# Nanobody variants against a mycobacterial DUF2695 protein

The target was a DUF2695 domain-containing protein from *Mycobacterium*, possibly a single domain of the full protein. Its site was a largely helical surface on which acidic side chains lay among hydrophobic ones. All structures and binding outcomes described here were computed by a model, and none was measured experimentally.

Target sequence: MATSSDKERRKQLRDAYKQAEREAGPKLTRIDYEQLEDLLDYLEEQFDEEPCDHSARHAQRWAESRHIAWAGLAPELQEFGGYCDCEIVMNVVPEEVFG

Starting nanobody: QWQLVESGGGLVQAGGSLRLSCTASGFTFSDYRMAWYRQTAGNEREWVAFINKKGTPNYAKSVKGRFTISRDNAKNTVYLQMNSLKPEDTAVYYCATRARSPGQPFQQIYWGQGTPVTVSS

Residues are numbered sequentially along each chain, not by an antibody scheme. Initially, binder Y37, W47 and F50 gathered around target M90, CDR2 followed the target from F47 to C52, and CDR3 reached target Y33, E37 and V93 to E95. Each mutant was compared with the parent sequence, the best design at that point.

## The CDR2 and CDR3 loops

P57L/N58Y ranked far lower than the starting design. Binder P57 had only grazed target P51, whereas N58 had rested against it and hydrogen-bonded to the backbone of target C52. The mutant could not be placed reliably, and the cost of replacing the asparagine could not be separated from that of losing a rigid proline.

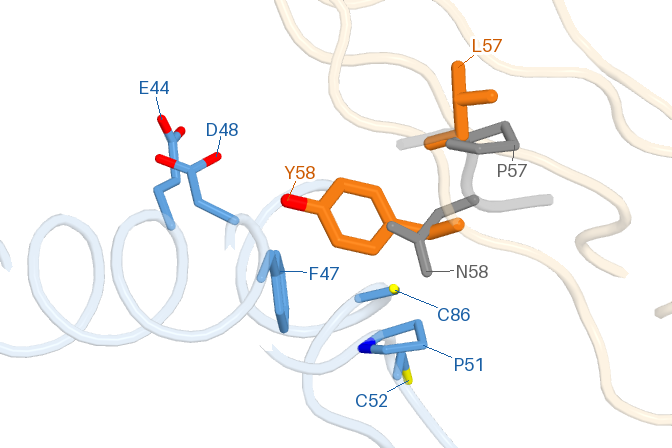
P57L/N58Y near target F47, P51 and C52, with old side chains in gray, new ones in orange and target residues in blue. Only one of the repeated predictions is pictured each time, with dashes for its possible hydrogen bonds; the text follows the consensus of the predictions, so the two can differ.

With F106N, predicted affinity fell. The binder's phenylalanine had lain against target Y33, P94 and E95. No dependable pose emerged, but a small polar amide was probably a poor substitute beside the tyrosine and proline rings.

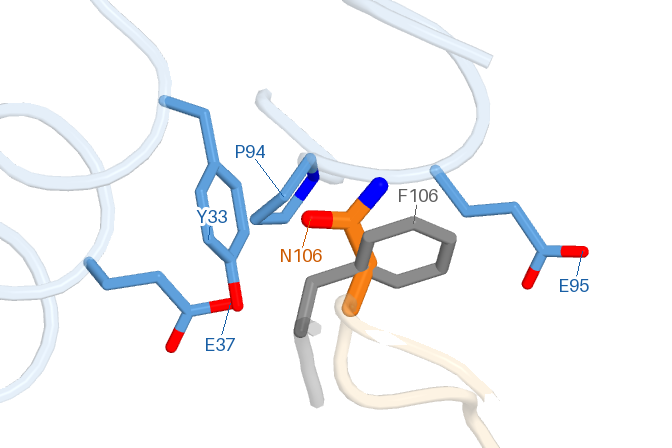
F106N laid onto the parent pose, with target Y33, P94 and E95.

R98T was also predicted to weaken binding. The CDR3 arginine had donated a hydrogen bond to the backbone of target V89. Threonine has neither its reach nor a positive charge to complement the acidic site, a plausible explanation although the mutant's placement was uncertain.

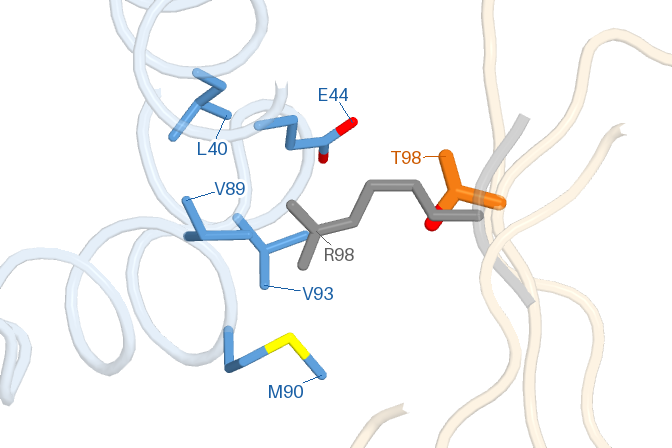
R98T superimposed on the parent pose, near target L40, E44 and V89.

N52T ranked higher and was carried forward. Binder N52 had hydrogen-bonded to the backbone of target F47, while threonine packed against that residue, perhaps helped by its methyl group. Farther away, binder R98 exchanged its bond to target V89 for contact with P94 and salt bridges to E37 and E95, and binder R100 lost its bridge to target E37. The benefit may therefore not have been purely local.

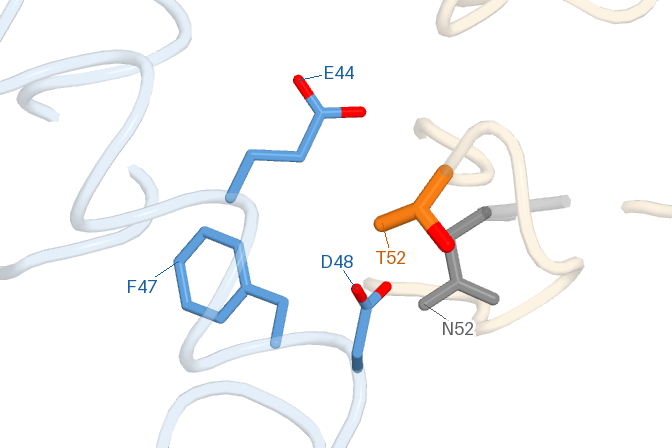
N52T beside target E44, F47 and D48.

Computed binding went down with T52R/I109V. The nanobody adopted a different pose, in which its residue 52 left target F47 to lie against L40, bond to the E37 backbone and form salt bridges with E37 and D41. Binder I109 had touched target V93, but valine found no steady partner. The new charge pairs apparently did not compensate for the arrangement they replaced.

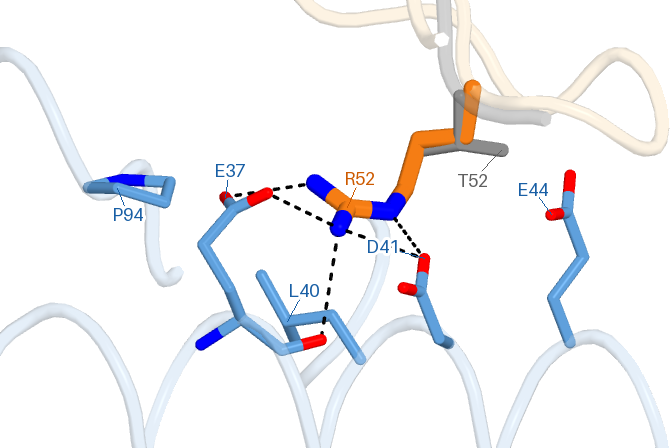
T52R near target E37, L40 and D41, with the parent binder laid onto the new pose.

A35W/T56Y was expected to hurt binding severely. Binder A35, in CDR1, had sat at the margin of target M90, while T56 had contacted target F47 and P51 and bonded to the F47 backbone. Both replacements were much bulkier, so crowding was possible, but there was no trustworthy pose to confirm it.

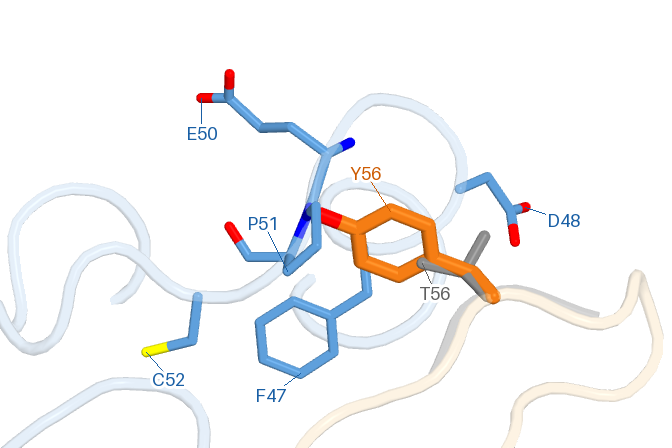
T56Y placed on the parent pose, with target F47, D48 and P51.

## Around target E95, D48 and E44

Predicted affinity rose with Q108R, which joined N52T in the parent sequence. Arginine kept the glutamine's contact with target E95 and added a salt bridge, so charge complementarity was the likely cause. Binder T52 also gained a hydrogen bond to target D48, and binder R100 recovered its bridge to target E37. Binder R98 moved from target E37, P94 and E95 onto L40.

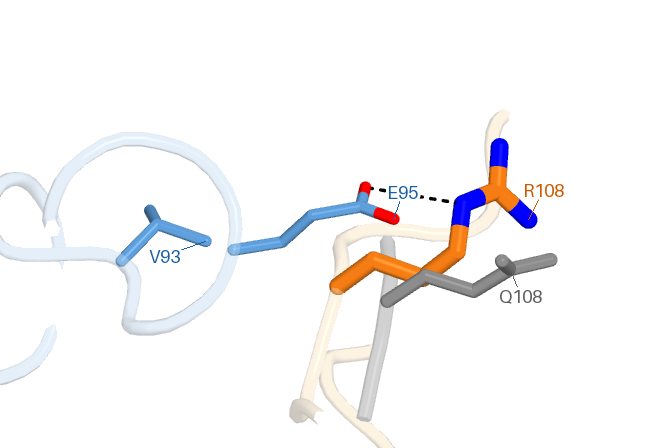
Q108R alongside target V93 and E95.

T56N left computed binding essentially unchanged and was not kept. The binder's threonine had leaned on target F47, whereas asparagine contacted D48 and bonded to its backbone, seemingly an even exchange.

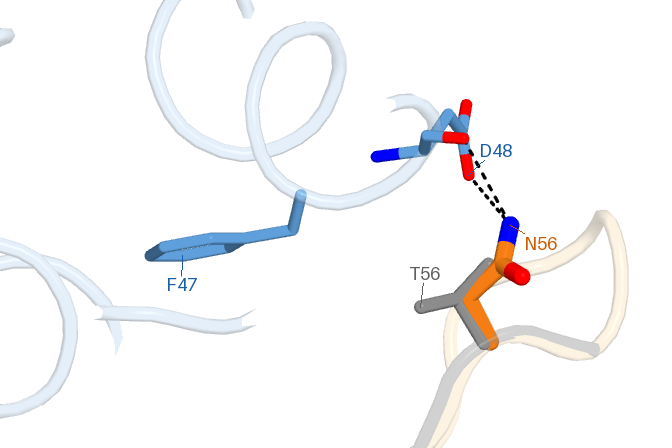
T56N next to target F47 and D48.

R108M/I109V ranked far lower. The uncharged methionine lost the salt bridge to target E95 and scarcely reached that residue, while binder position 109 traded packing on target V93 for a backbone hydrogen bond to E95. Neighbouring binder Q107 lost its contact with target P94 and its backbone pairing with E95. This stretch of CDR3 appeared to loosen, though neither mutation could be blamed alone.

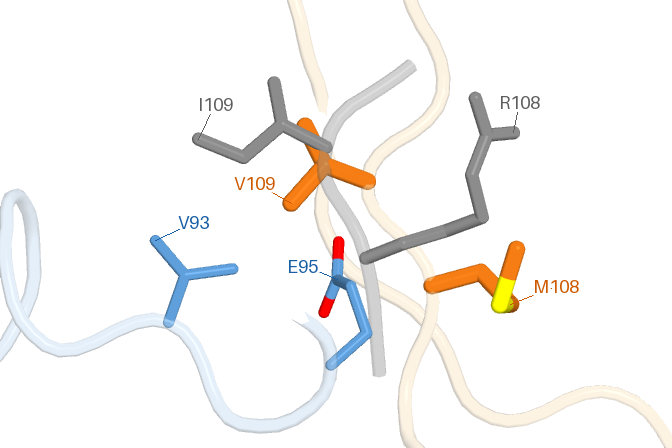
R108M/I109V with target V93 and E95.

R33L/I109L was predicted to strengthen binding, and both mutations entered the parent sequence. In CDR1, leucine stayed against target E44 without the arginine's salt bridge. Binder L109 preserved the contact with target V93, and binder A35 now settled onto target M90. Closer hydrophobic packing may have outweighed the lost charge pair, but the share of each leucine was unknown.

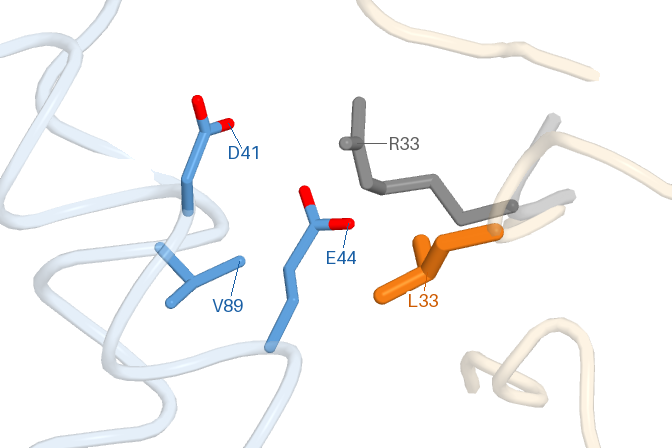
R33L among target D41, E44 and V89.

T56H made no appreciable difference to predicted affinity, so threonine stayed. In this parent, binder T56 had bonded to the backbones of target F47 and D48 and touched P51, whereas histidine simply rested on D48. Those hydrogen bonds therefore seemed dispensable.

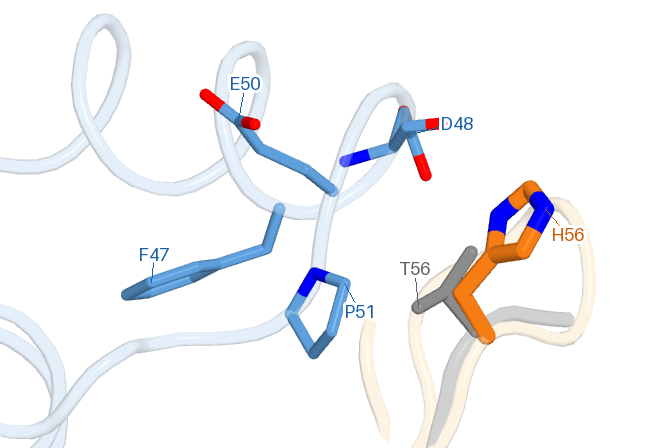
T56H near target F47, D48 and P51.

## The patches at target Y33 and M90

P105R ranked about level with the parent sequence and was not adopted. At this CDR3 position, proline and arginine alike only skimmed target Y33 and E37, and the mutant lost the contact between binder A35 and target M90. A positive charge that formed no salt bridge apparently offered little.

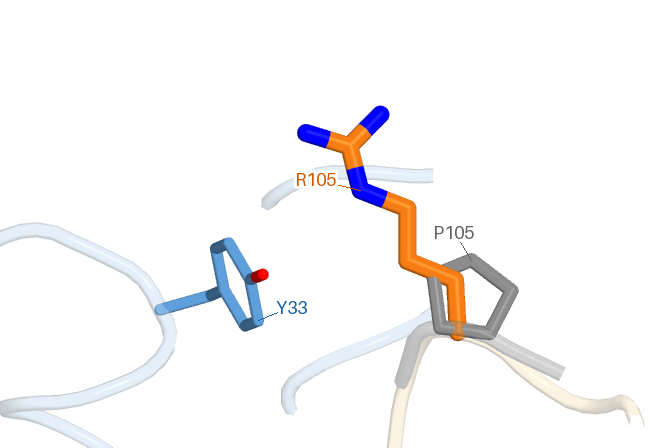
P105R beside target Y33.

Computed binding dropped sharply with F50W/F106H. In CDR2, tryptophan retained the phenylalanine's contacts with target F47, C86 and M90 and added V89. In CDR3, histidine kept target Y33 and hydrogen-bonded to E37, but gave up P94, E95, F98 and G99. Binder Q107 also left target P94 and E95, bonding to D41, and binder T52 lost its bond to target D48. Withdrawal from the target's C-terminal segment may have been the main cost, and either mutation could have contributed.

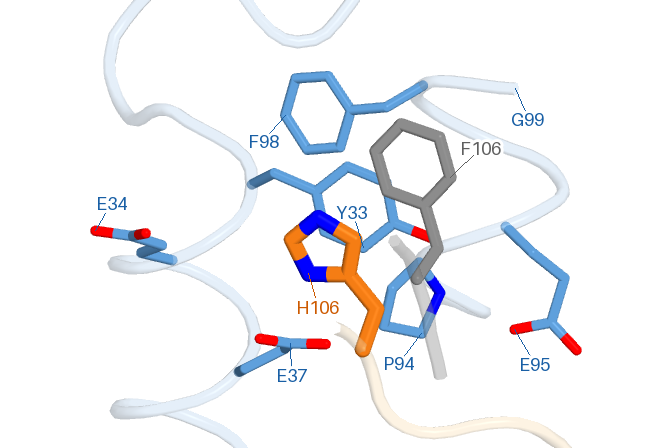
F106H with target Y33, E37, P94, E95 and F98.

F50Y on its own was expected to hurt binding. Tyrosine met the same target residues, F47, C86 and M90, yet binder A35 parted from target M90 and binder T52 lost its hydrogen bond to target D48. The added hydroxyl probably fitted this hydrophobic patch poorly and disturbed its neighbours.

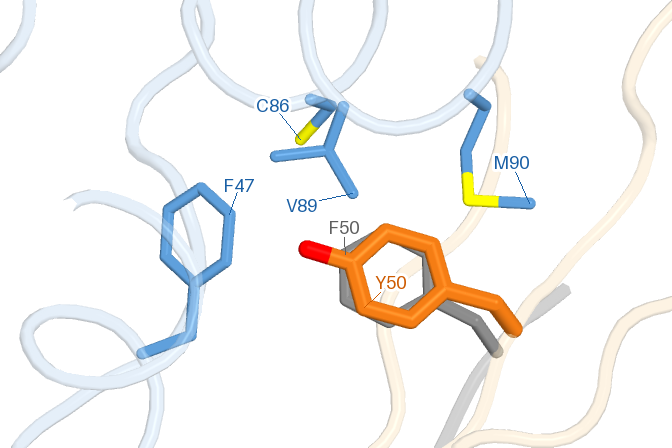
F50Y among target F47, C86, V89 and M90.

With F106L, predicted affinity held roughly steady, and the parent sequence was retained. Leucine still covered target Y33, E95 and F98, though no longer P94 or G99. Considered alongside the asparagine and histidine mutants, this suggested that binder position 106 needed hydrophobic bulk more than an aromatic ring.

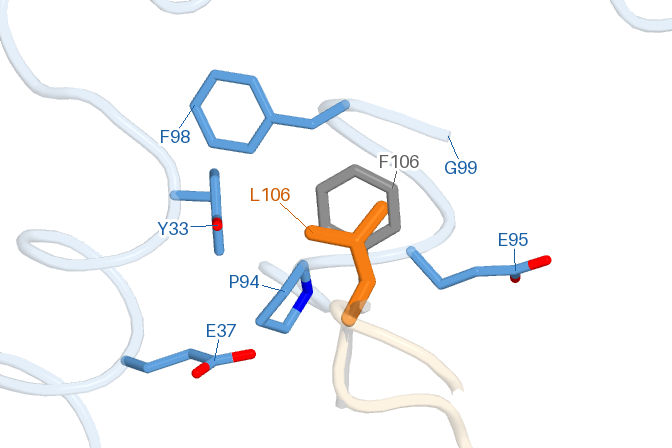
F106L near target Y33, P94, E95 and F98.

## Between target L40 and V93

R98G was predicted to weaken binding greatly. The binder's arginine had lain along target L40 and formed a salt bridge with E44, whereas glycine made no lasting contact. Binder A35, R45 and F106 also lost their respective contacts with target M90, E96 and F98. Removing the side chain, and perhaps making CDR3 more flexible, seemed to unsettle the wider interface.

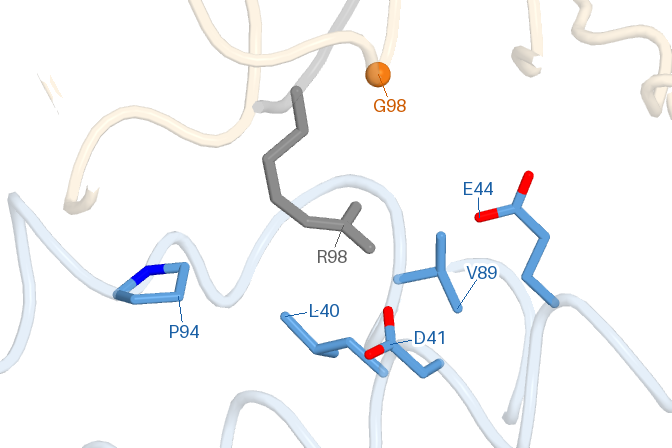
R98G with target L40, D41 and E44.

R98Y/L109I ranked far lower as well. Tyrosine abandoned target L40 and E44, bonding instead to the M90 backbone and lying against V93, while binder residue 109 lost its hold on target V93. Because isoleucine had made that contact in earlier parents, the tyrosine was the likelier cause, although it was not tested alone.

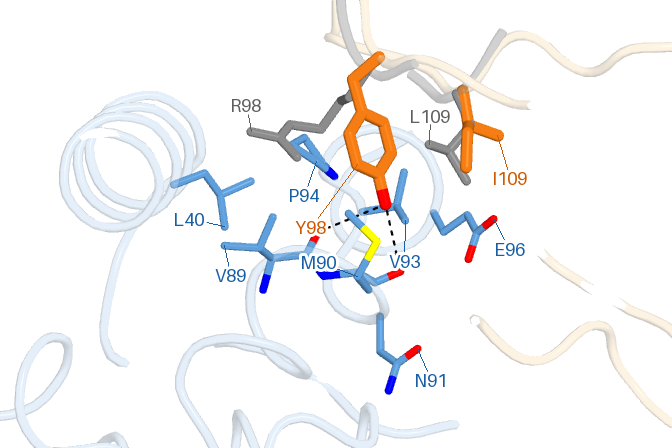
R98Y/L109I near target L40, M90 and V93.

## The interface as a whole

The best design carried R33L/N52T/Q108R/I109L. It ranked far higher than the starting nanobody, and its interface was predicted with confidence.

Final sequence: QWQLVESGGGLVQAGGSLRLSCTASGFTFSDYLMAWYRQTAGNEREWVAFITKKGTPNYAKSVKGRFTISRDNAKNTVYLQMNSLKPEDTAVYYCATRARSPGQPFQRLYWGQGTPVTVSS

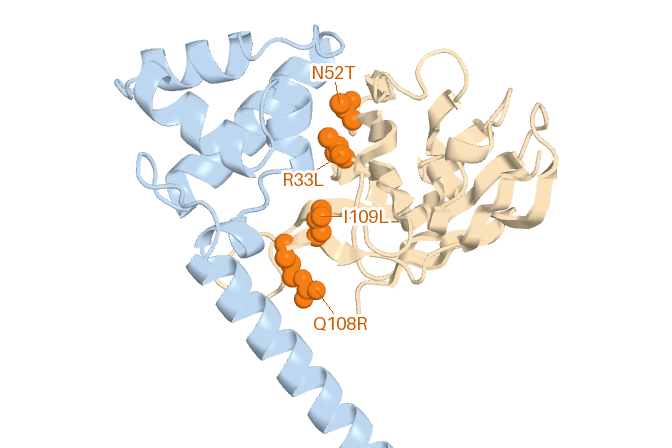
The final complex, with the target in pale blue, the binder in pale orange and side chains that differ from the start as orange spheres.

The predictions favored a hydrophobic centre, with binder A35, Y37, W47 and F50 around target M90, and a second nonpolar anchor, phenylalanine or leucine at binder position 106, against target Y33 and F98. They also favored arginine where it could pair with an acid: binder R98 with target E44, and binder R108 with target E95. Threonine suited binder position 52 beside target F47 and D48, and leucines at binder positions 33 and 109 were favored as a pair. Binder position 56 tolerated asparagine or histidine, and position 105 tolerated arginine, without gain.

The binder changes that the predictions argued against were replacing R98, placing a polar residue at 106 and adding a hydroxyl at 50. Evidence from double mutants alone also discouraged tryptophan at 35 or 50, arginine at 52, tyrosine at 56, methionine at 108, valine at 109 and disturbing P57 and N58. Acidic as the site was, added positive charge was expected to help only where it reached a partner and left the hydrophobic packing intact.